The binder covers a patch of helices and loops on a bacterial addiction module antidote protein of the HigA family. Leucines and aromatic side chains form much of this surface, with acidic residues and exposed backbone groups among them.

Target sequence: MTRKRNPSTPGDILKHEFMEPLSLTAYRVAKQTGLQPIHISEIIKGKRRITAETSLLLGKFLGTSATYWMDLQTSHDLRIAQREMADRLKAVMPYVA

Starting nanobody (VHH) sequence: QVQLQESGGGLVQPGGSLTLSCAASGYTDSIIYMGWFRQAPGKENEGVAAINVRGGITTYADSVKGRFTISRDNAKDTVYLRMNSLKPEDTAIYYCASLVVDYESEEVETYWGQGTQVTVSS

Predicted complex (target, then binder):
């Protein structure tokens, strides 16, 4: 069984799909959003979760919907959890009315 | 799906000017930014200029800053690249690109035009 890659983080998408094509640095993103540069760098590295505040600010600055970044965080968290707790999920029986 | 149609390329003398345009069609409401990339013979693809279609954020490669201007016509989903003070080093195929977000799948896709040749020589 081959080892699966970790899913792309919201920070990977921010860096590779938005910042690189637009030539934006973490410093410029932070300055324009009011976030701290260290927070942007940590998000890019996958070390910091995206909060609702950050999602609103990034969405406004980058032109995405207000919820896009937080939705990416939620989807990433679920993919990781589903992989890590697959056996626990199998043990839970669906409710049948 | 987004389709991009470029125009405005051609042959121009050093110091001359050209304006490229890129018209987007299809599912254009999902476009986040549009921009221009170029590839000269024997060189890697280089980002030239980009504009965020909602916020008006513009960026430029250092090699073109002060000479090139990107702008957008919101009514027509069209971006323009006005190129002034052209140099032989600006000779390349110029590609329009758009970044699209599908909010249901959360996927990001980049769509590319076919390219338009810009040649700067005497």
């Amino acid at each position: 069984m081959t080892r699966k890659r970790n899913p792309s983080t919201p920070g990977d998408i921010l860096k590779h799909e938005f910042m690189e094509p637009l030539s934006l640095t973490a410093y410029r993103v932070a300055k324009q959003t009011g976030l701290q540069p260290i927070h942007i760098s940590e998000i890019i590295k996958g070390k910091r979760r995206i909060t609702a505040e950050t999602s609103l600010l990034l969405g406004k600055f980058l032109g995405t919907s207000a919820t896009y970044w937080m939705d990416l965080q939620t989807s990433h968290d679920l993919r990781i959890a589903q992989r890590e707790m697959a056996d626990r999920l199998k043990a839970v029986m669906p409710y049948v009315a | 799906q987004v389709q991009l149609q470029e125009s405005g390329g051609g042959l121009v003398q050093p110091g001359g000017s050209l304006t490229l345009s890129c018209a987007a069609s299809g599912y254009t409401d999902s476009i986040i930014y549009m921009g221009w990339f170029r590839q000269a013979p024997g060189k890697e693809n280089e980002g030239v200029a980009a504009i965020n279609v909602r916020g008006g954020i513009t960026t430029y490669a250092d090699s073109v800053k002060g000479r090139f201007t990107i702008s957008r016509d919101n009514a027509k989903d069209t971006v323009y690249l006005r190129m002034n003070s052209l140099k032989p080093e600006d000779t390349a195929i110029y590609y329009c690109a758009s970044l699209v977000v599908d909010y249901e799948s959360e996927e990001v896709e980049t769509y590319w035009g076919q390219g338009t040749q810009v040649t700067v020589s005497s």

All structures and outcomes here are computed rather than measured, and may not reflect real binding. Numbering is sequential along each chain and follows no antibody scheme.

At the outset, the binder's CDR1 loop rests on target Phe18, Pro21, Leu22 and Thr64. CDR2 meets target Leu22 and the stretch from Phe61 to Gly63, while CDR3 reaches from target Glu17 to the helix bearing Tyr68, Asp71, Leu72 and Ser75. Each mutant is built on and compared with the current lead, initially this starting design.

The R54S/L99I/Y103M/V108I mutant is dropped, as it is predicted to bind the target worse. In the current lead, binder Tyr103 lies against target Thr64, Ser65 and Tyr68 and hydrogen-bonds to the Ser65 backbone. Losing its ring and hydroxyl may be costly, but the mutant cannot be placed reliably, and the other mutations could share the blame.

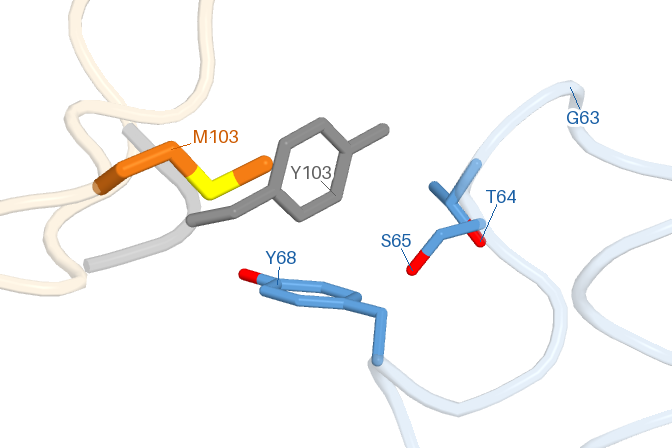
Y103M overlaid on the current lead's pose, with the old side chain gray, the new one orange, and target Thr64, Ser65 and Tyr68 blue. Throughout, dashed lines are the polar contacts of just the one model drawn; the discussion ignores those that don't recur across predictions.

For Y33L/N52L/E106D, predicted affinity declines from the current lead. The binder gives up the Tyr33 ring that covers target Pro21 and Leu22, along with Asn52, which hydrogen-bonds to the target Leu62 backbone. Aspartate at 106 shortens the reach toward target Ser75 while keeping a negative charge. No dependable structure shows which change matters.

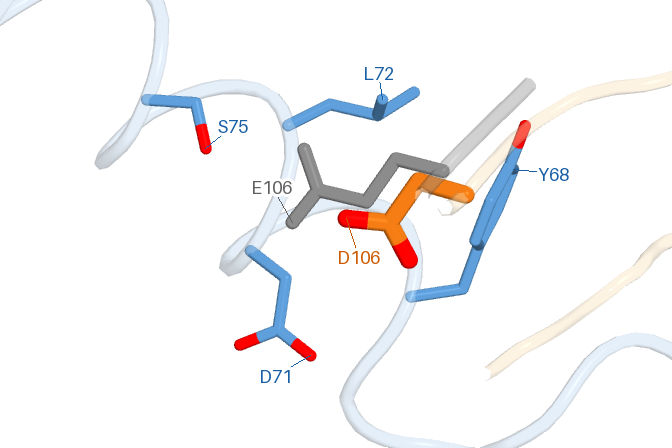
E106D beside target Tyr68, Asp71, Leu72 and Ser75.

The I32W/A50S/N52S/I57L mutant is expected to bind less avidly than the current lead. Binder Ile32 fits against target Phe18 and Thr64, where tryptophan may be too bulky, and serine at 52 may fall short of the target Leu62 backbone. Both ideas are inferences, since the mutant's placement is uncertain.

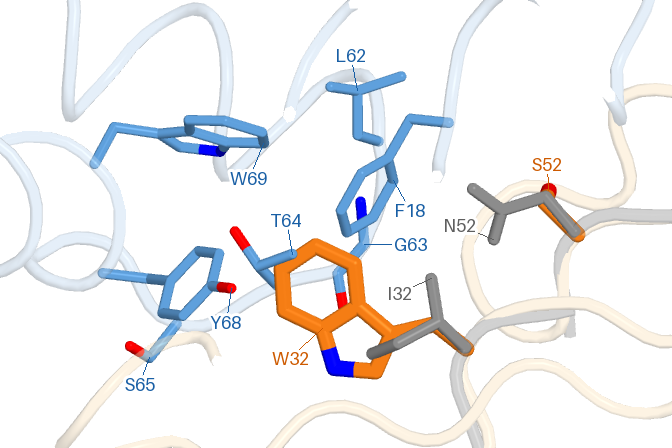
I32W and N52S overlaid on the current lead's pose, near target Phe18, Leu62 and Thr64.

Under A50T/I57L/L99I/Y103S, the modelled interface becomes weaker. Serine removes the binder ring that meets target Tyr68, while the swaps at 57 and 99 alter side-chain branching against target Phe61 and Phe18, respectively. Lost packing is plausible, though no trustworthy pose confirms it.

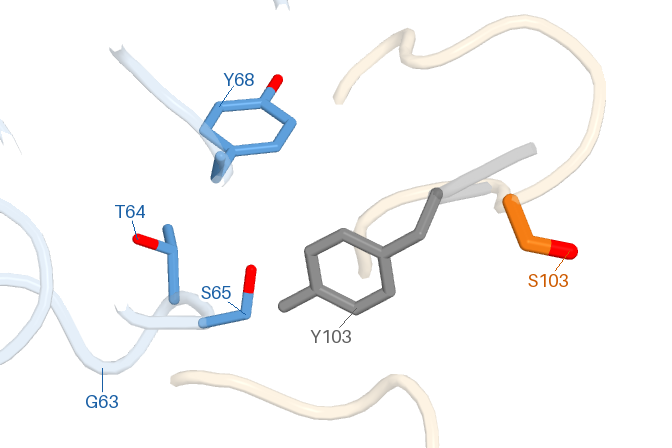
Y103S beside target Thr64, Ser65 and Tyr68.

In silico, Y33W/E106L is predicted to raise affinity, and this mutant becomes the current lead. Binder Trp33 still covers target Pro21 and Leu22 and adds a hydrogen bond to the Glu17 backbone. Binder Leu106 gives up the hydrogen bond to target Ser75, but keeps its backbone bond to Tyr68, now packs against that residue, and removes a negative charge beside Asp71. Relief of repulsion and added nonpolar contact probably help, although the two mutations cannot be credited separately.

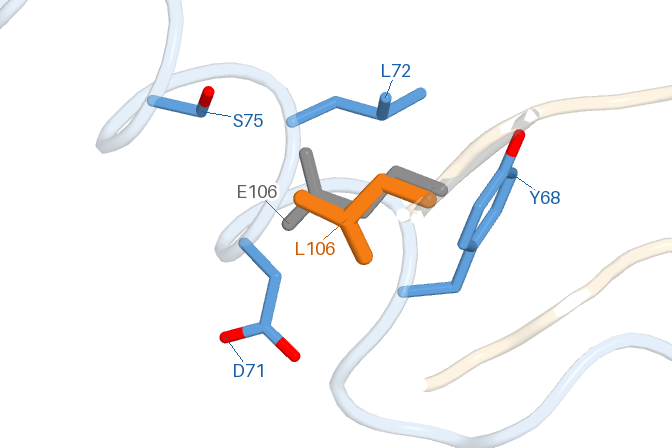
E106L beside target Tyr68, Asp71, Leu72 and Ser75.

The E104S/T110K mutant's predicted engagement with the target remains steady, so the current lead stays. Binder Lys110 forms a salt bridge with target Glu17, which threonine only grazed, and position 104 makes no lasting contact either way. An exposed salt bridge may do little more than repay the cost of displacing water.

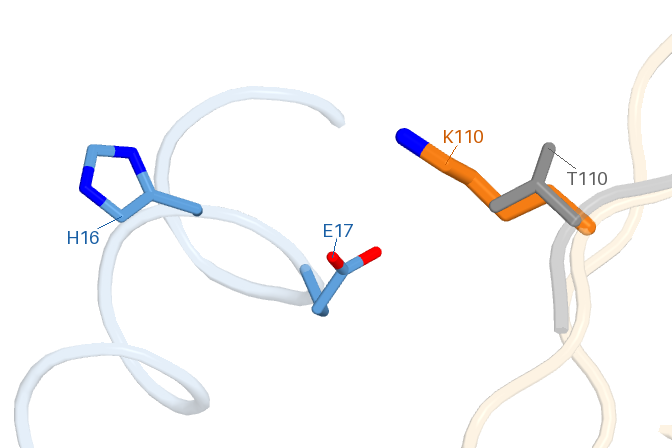
T110K beside target His16 and Glu17.

The I32R/L99G/L106Y/V108I mutant is discarded, with far worse predicted binding. No reliable pose emerges, but the old contacts suggest why. Binder Ile32 and Leu99 both touch target Phe18, and this mutant makes one charged and strips the side chain from the other. Tyrosine at 106 may also crowd the target helix.

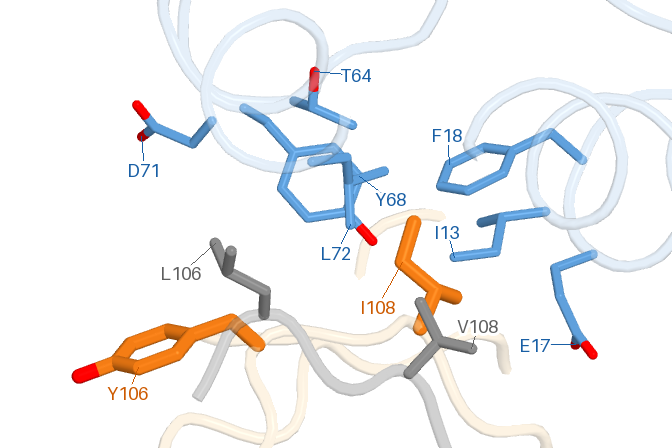
L106Y and V108I overlaid on the current lead's pose, near target Glu17, Tyr68, Asp71 and Leu72.

For I32V/E104S/S105T, computed affinity shows no real departure from the current lead, which is retained. The smaller binder Val32 keeps target Thr64 and trades Phe18 for Gly63, apparently at little cost. Binder positions 104 and 105 have no consistent target partner before or after.

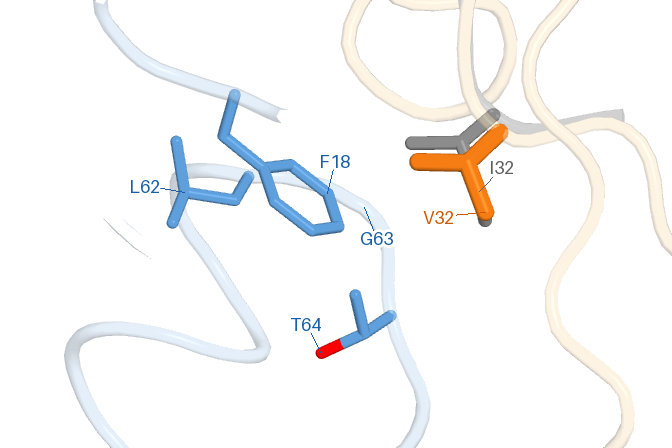
I32V beside target Phe18, Gly63 and Thr64.

The T59V/V101P/L106F mutant is expected to bind less avidly than the current lead. Binder Val59 loses threonine's hydrogen bond to the target Leu22 backbone, and binder Pro101 hardly reaches target Tyr68. Binder Trp33 switches its hydrogen bond from target Glu17 to Leu62, which binder Asn52 releases. Phenylalanine at 106 extends to target Ser75, but the added contact evidently does not compensate.

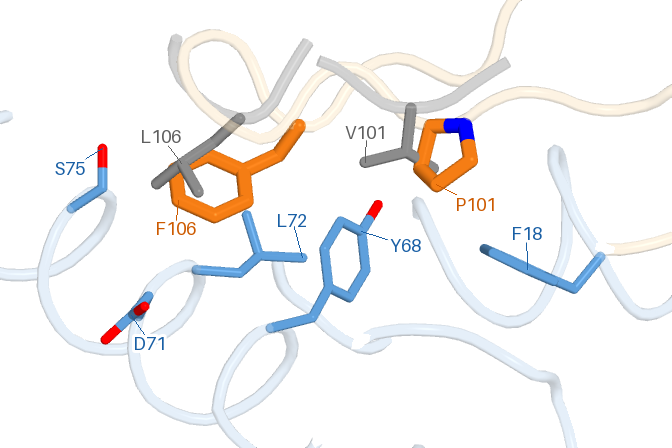
L106F and V101P beside target Tyr68, Asp71, Leu72 and Ser75.

Under I32M/L99I/L106M, the modelled interface becomes far weaker. All three side chains stay nonpolar, so the target surfaces around Phe18 and Leu72 may demand a particular shape as well. Methionine is also more flexible than the branched residues it replaces. Without a credible pose, this remains conjecture.

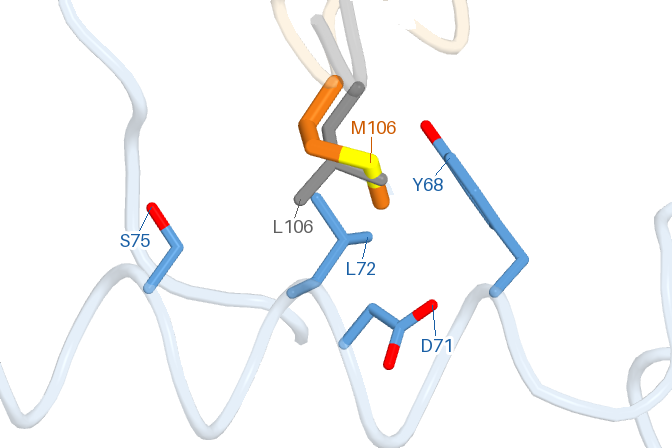
L106M beside target Tyr68, Asp71, Leu72 and Ser75.

In silico, T58I/T59M/Y103F/L106R is predicted to lower affinity sharply. Binder positions 59 and 103, both hydrogen-bonded to the target backbone in the current lead, lose their hydroxyls. Arginine at 106 could in principle pair with target Asp71, but it also brings charge to nonpolar Leu72. The complex is too uncertain to separate these effects.

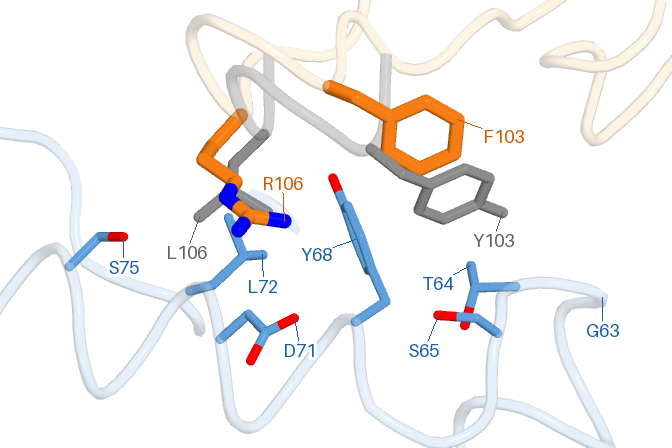
L106R and Y103F beside target Ser65, Tyr68, Asp71 and Leu72.

The I32V/T110K mutant's engagement is expected to hold steady, and neither mutation is carried forward here. Binder Val32 again exchanges target Phe18 for Gly63, while binder Lys110 pairs with target Glu17 and touches Pro21. Binder Thr58 gains a backbone hydrogen bond to target Arg28, but binder Trp33 and Asn52 lose their bonds to the target backbone. Gains and losses may cancel.

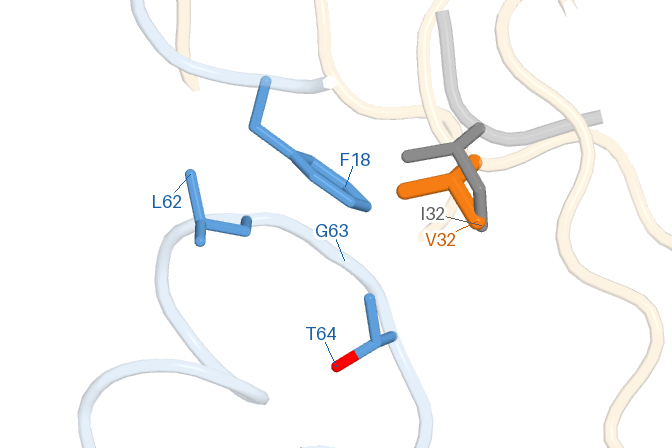
I32V beside target Phe18, Leu62, Gly63 and Thr64.

The V101I/E104S/E107R/T110K mutant is a keeper: it is predicted to bind better and becomes the current lead. With one more carbon, binder Ile101 reaches target Thr64 as well as Tyr68, and binder Lys110 again pairs with target Glu17. Since E104S/T110K alone changed little, the gain probably involves Ile101 or Arg107. The latter has no stable contact, though reversing its charge might suit this acidic patch.

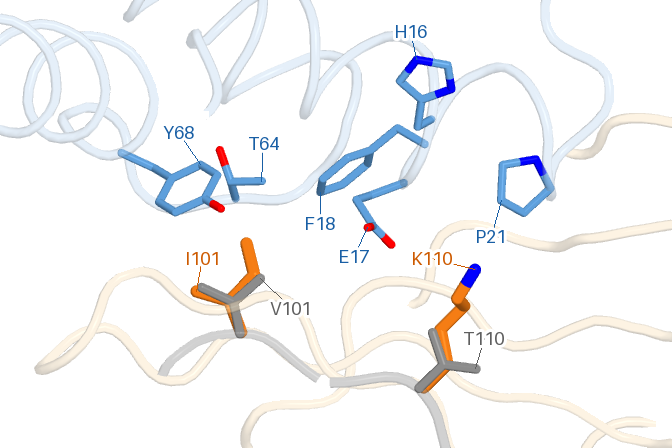
V101I and T110K beside target Glu17, Phe18, Thr64 and Tyr68.

For I32V/I101V, predicted affinity falls below that of the current lead. Binder position 32 touches target Gly63 and Thr64 with either side chain, whereas valine at 101 loses target Thr64. Because I32V appeared harmless in earlier combinations, the result supports a role for the extra carbon of Ile101.

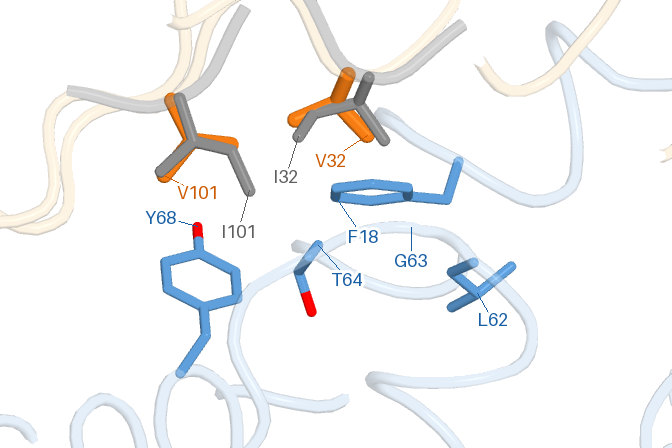
I32V and I101V beside target Phe18, Gly63, Thr64 and Tyr68.

The S30N/V53T/G56D mutant is expected to bind more avidly and takes over as the current lead. None of these CDR1 and CDR2 positions holds a steady target contact before or after, yet the pose shifts. Binder Trp33 regains its bond to the target Glu17 backbone, binder Arg54 gains one to the target Lys60 backbone, and binder Asn52 trades a bond to target Phe61 for packing against Leu22. The benefit appears indirect, perhaps through loop shape.

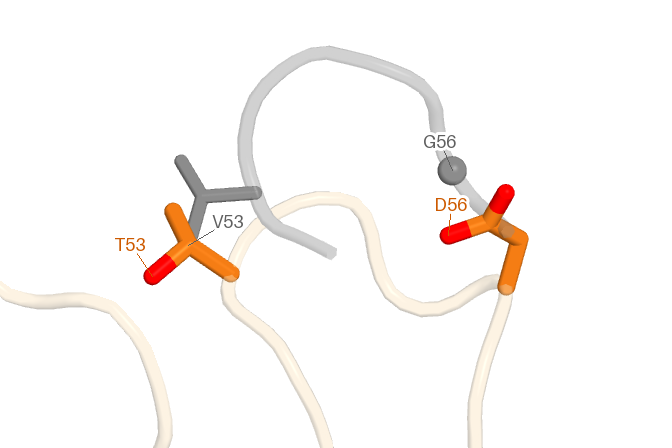
G56D and V53T, with no target residue close enough to be drawn.

Under N52D/R54K/L106E/K110L, the modelled interface becomes much weaker. Binder Glu106 recovers hydrogen bonds to target Tyr68 and Ser75 but again puts a negative charge beside Asp71. Binder Leu110 loses the salt bridge to target Glu17, and binder Asp52 only brushes target Leu22. Lysine at 54 preserves arginine's bonds to the target backbone, so the other three mutations, each making the binder more negative, are likelier causes.

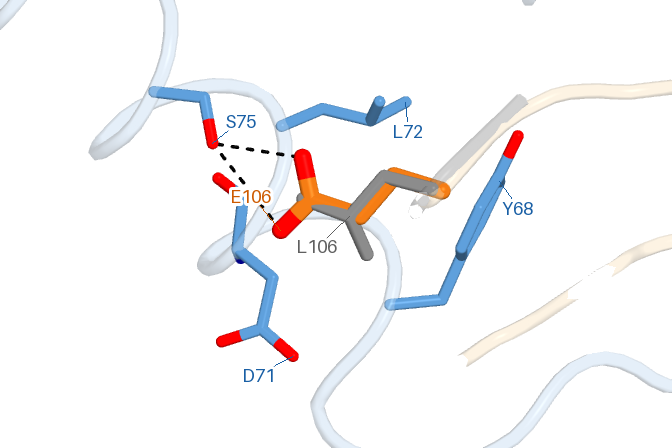
L106E beside target Tyr68, Asp71, Leu72 and Ser75.

In silico, A50R/R54L/V108P is predicted to lower affinity. Binder Arg50 gains packing and a hydrogen bond at target Pro21, and binder Pro108 still rests on target Glu17. However, leucine at 54 loses the hydrogen bonds to the backbone of target Lys60 and Phe61, and binder Ile101 slips off target Thr64. These losses plausibly dominate.

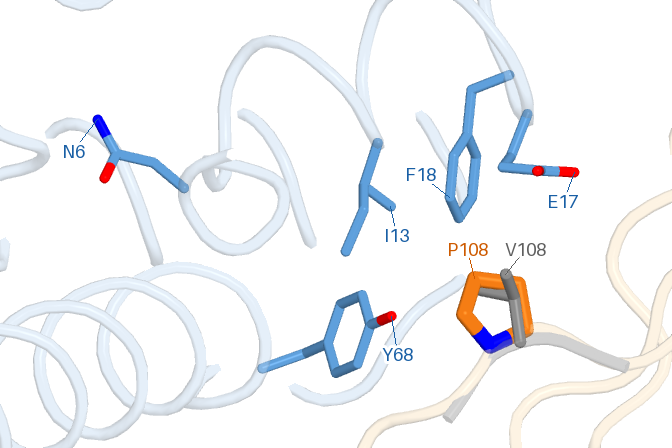
V108P beside target Ile13, Glu17 and Phe18.

The I32T/W33H/I101Y/K110Y mutant's predicted engagement fades greatly. Histidine at 33 offers less surface to target Pro21 and Leu22, and tyrosine at 110 cannot form the salt bridge to target Glu17. Around target Phe18, one binder isoleucine turns polar and another becomes much bulkier. With no convincing pose, any of these could be responsible.

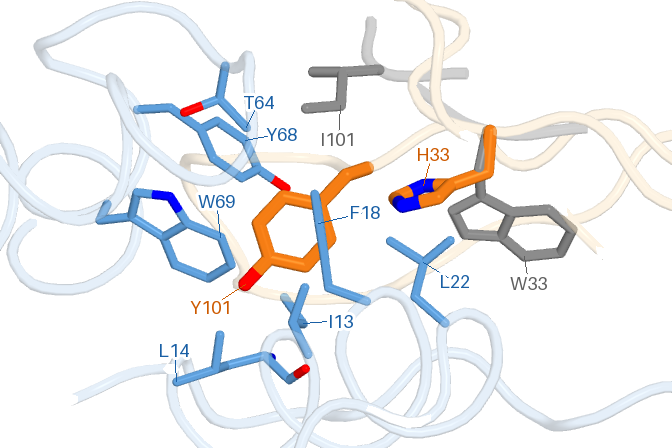
W33H and I101Y overlaid on the current lead's pose, near target Phe18, Leu22, Thr64 and Tyr68.

The best design overall carries S30N/Y33W/V53T/G56D/V101I/E104S/E106L/E107R/T110K. It is predicted to bind far better than the start, with moderate confidence in its modelled interface.

Final sequence: QVQLQESGGGLVQPGGSLTLSCAASGYTDNIIWMGWFRQAPGKENEGVAAINTRGDITTYADSVKGRFTISRDNAKDTVYLRMNSLKPEDTAIYYCASLVIDYSSLRVEKYWGQGTQVTVSS

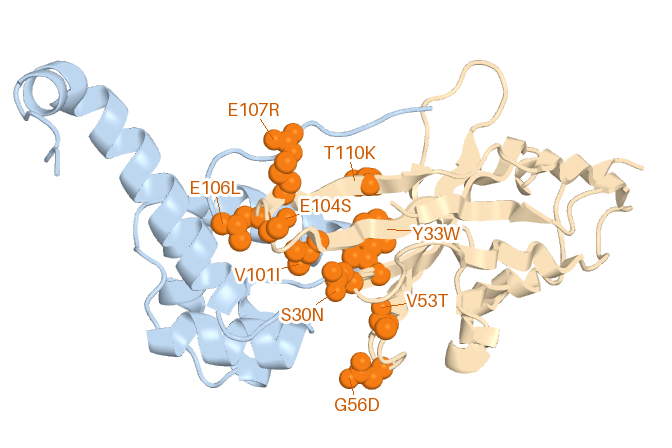
The final complex, with the target pale blue, the binder pale orange, and side chains that differ from the start as orange spheres.

The predictions favor a binder that covers this target's nonpolar surface with closely fitting side chains. Binder Ile32, Leu99 and Ile101 surround target Phe18, binder Trp33 covers target Pro21 and Leu22, and binder Ile57 meets target Leu22, Leu24 and Phe61. Against target Tyr68, Asp71 and Leu72, the favored residue at 106 is an uncharged leucine.

Around this core, the predictions favor hydrogen-bonding side chains: arginine at 54 for the backbone of target Lys60 and Phe61, threonine at 59 for target Ser23, and tyrosine at 103 for the target Ser65 backbone. Lysine at 110 complements target Glu17, though that salt bridge brings no clear gain by itself. Loop positions outside the contact surface also deserve attention, since they can shift the pose.

The predictions disfavor negative charge near target Asp71, charged or oversized residues around target Phe18, and loss of the binder's large rings at 33 and 103. Even swaps between nonpolar residues cannot be assumed safe. Because every mutant combines several mutations, these preferences for individual positions remain inferences.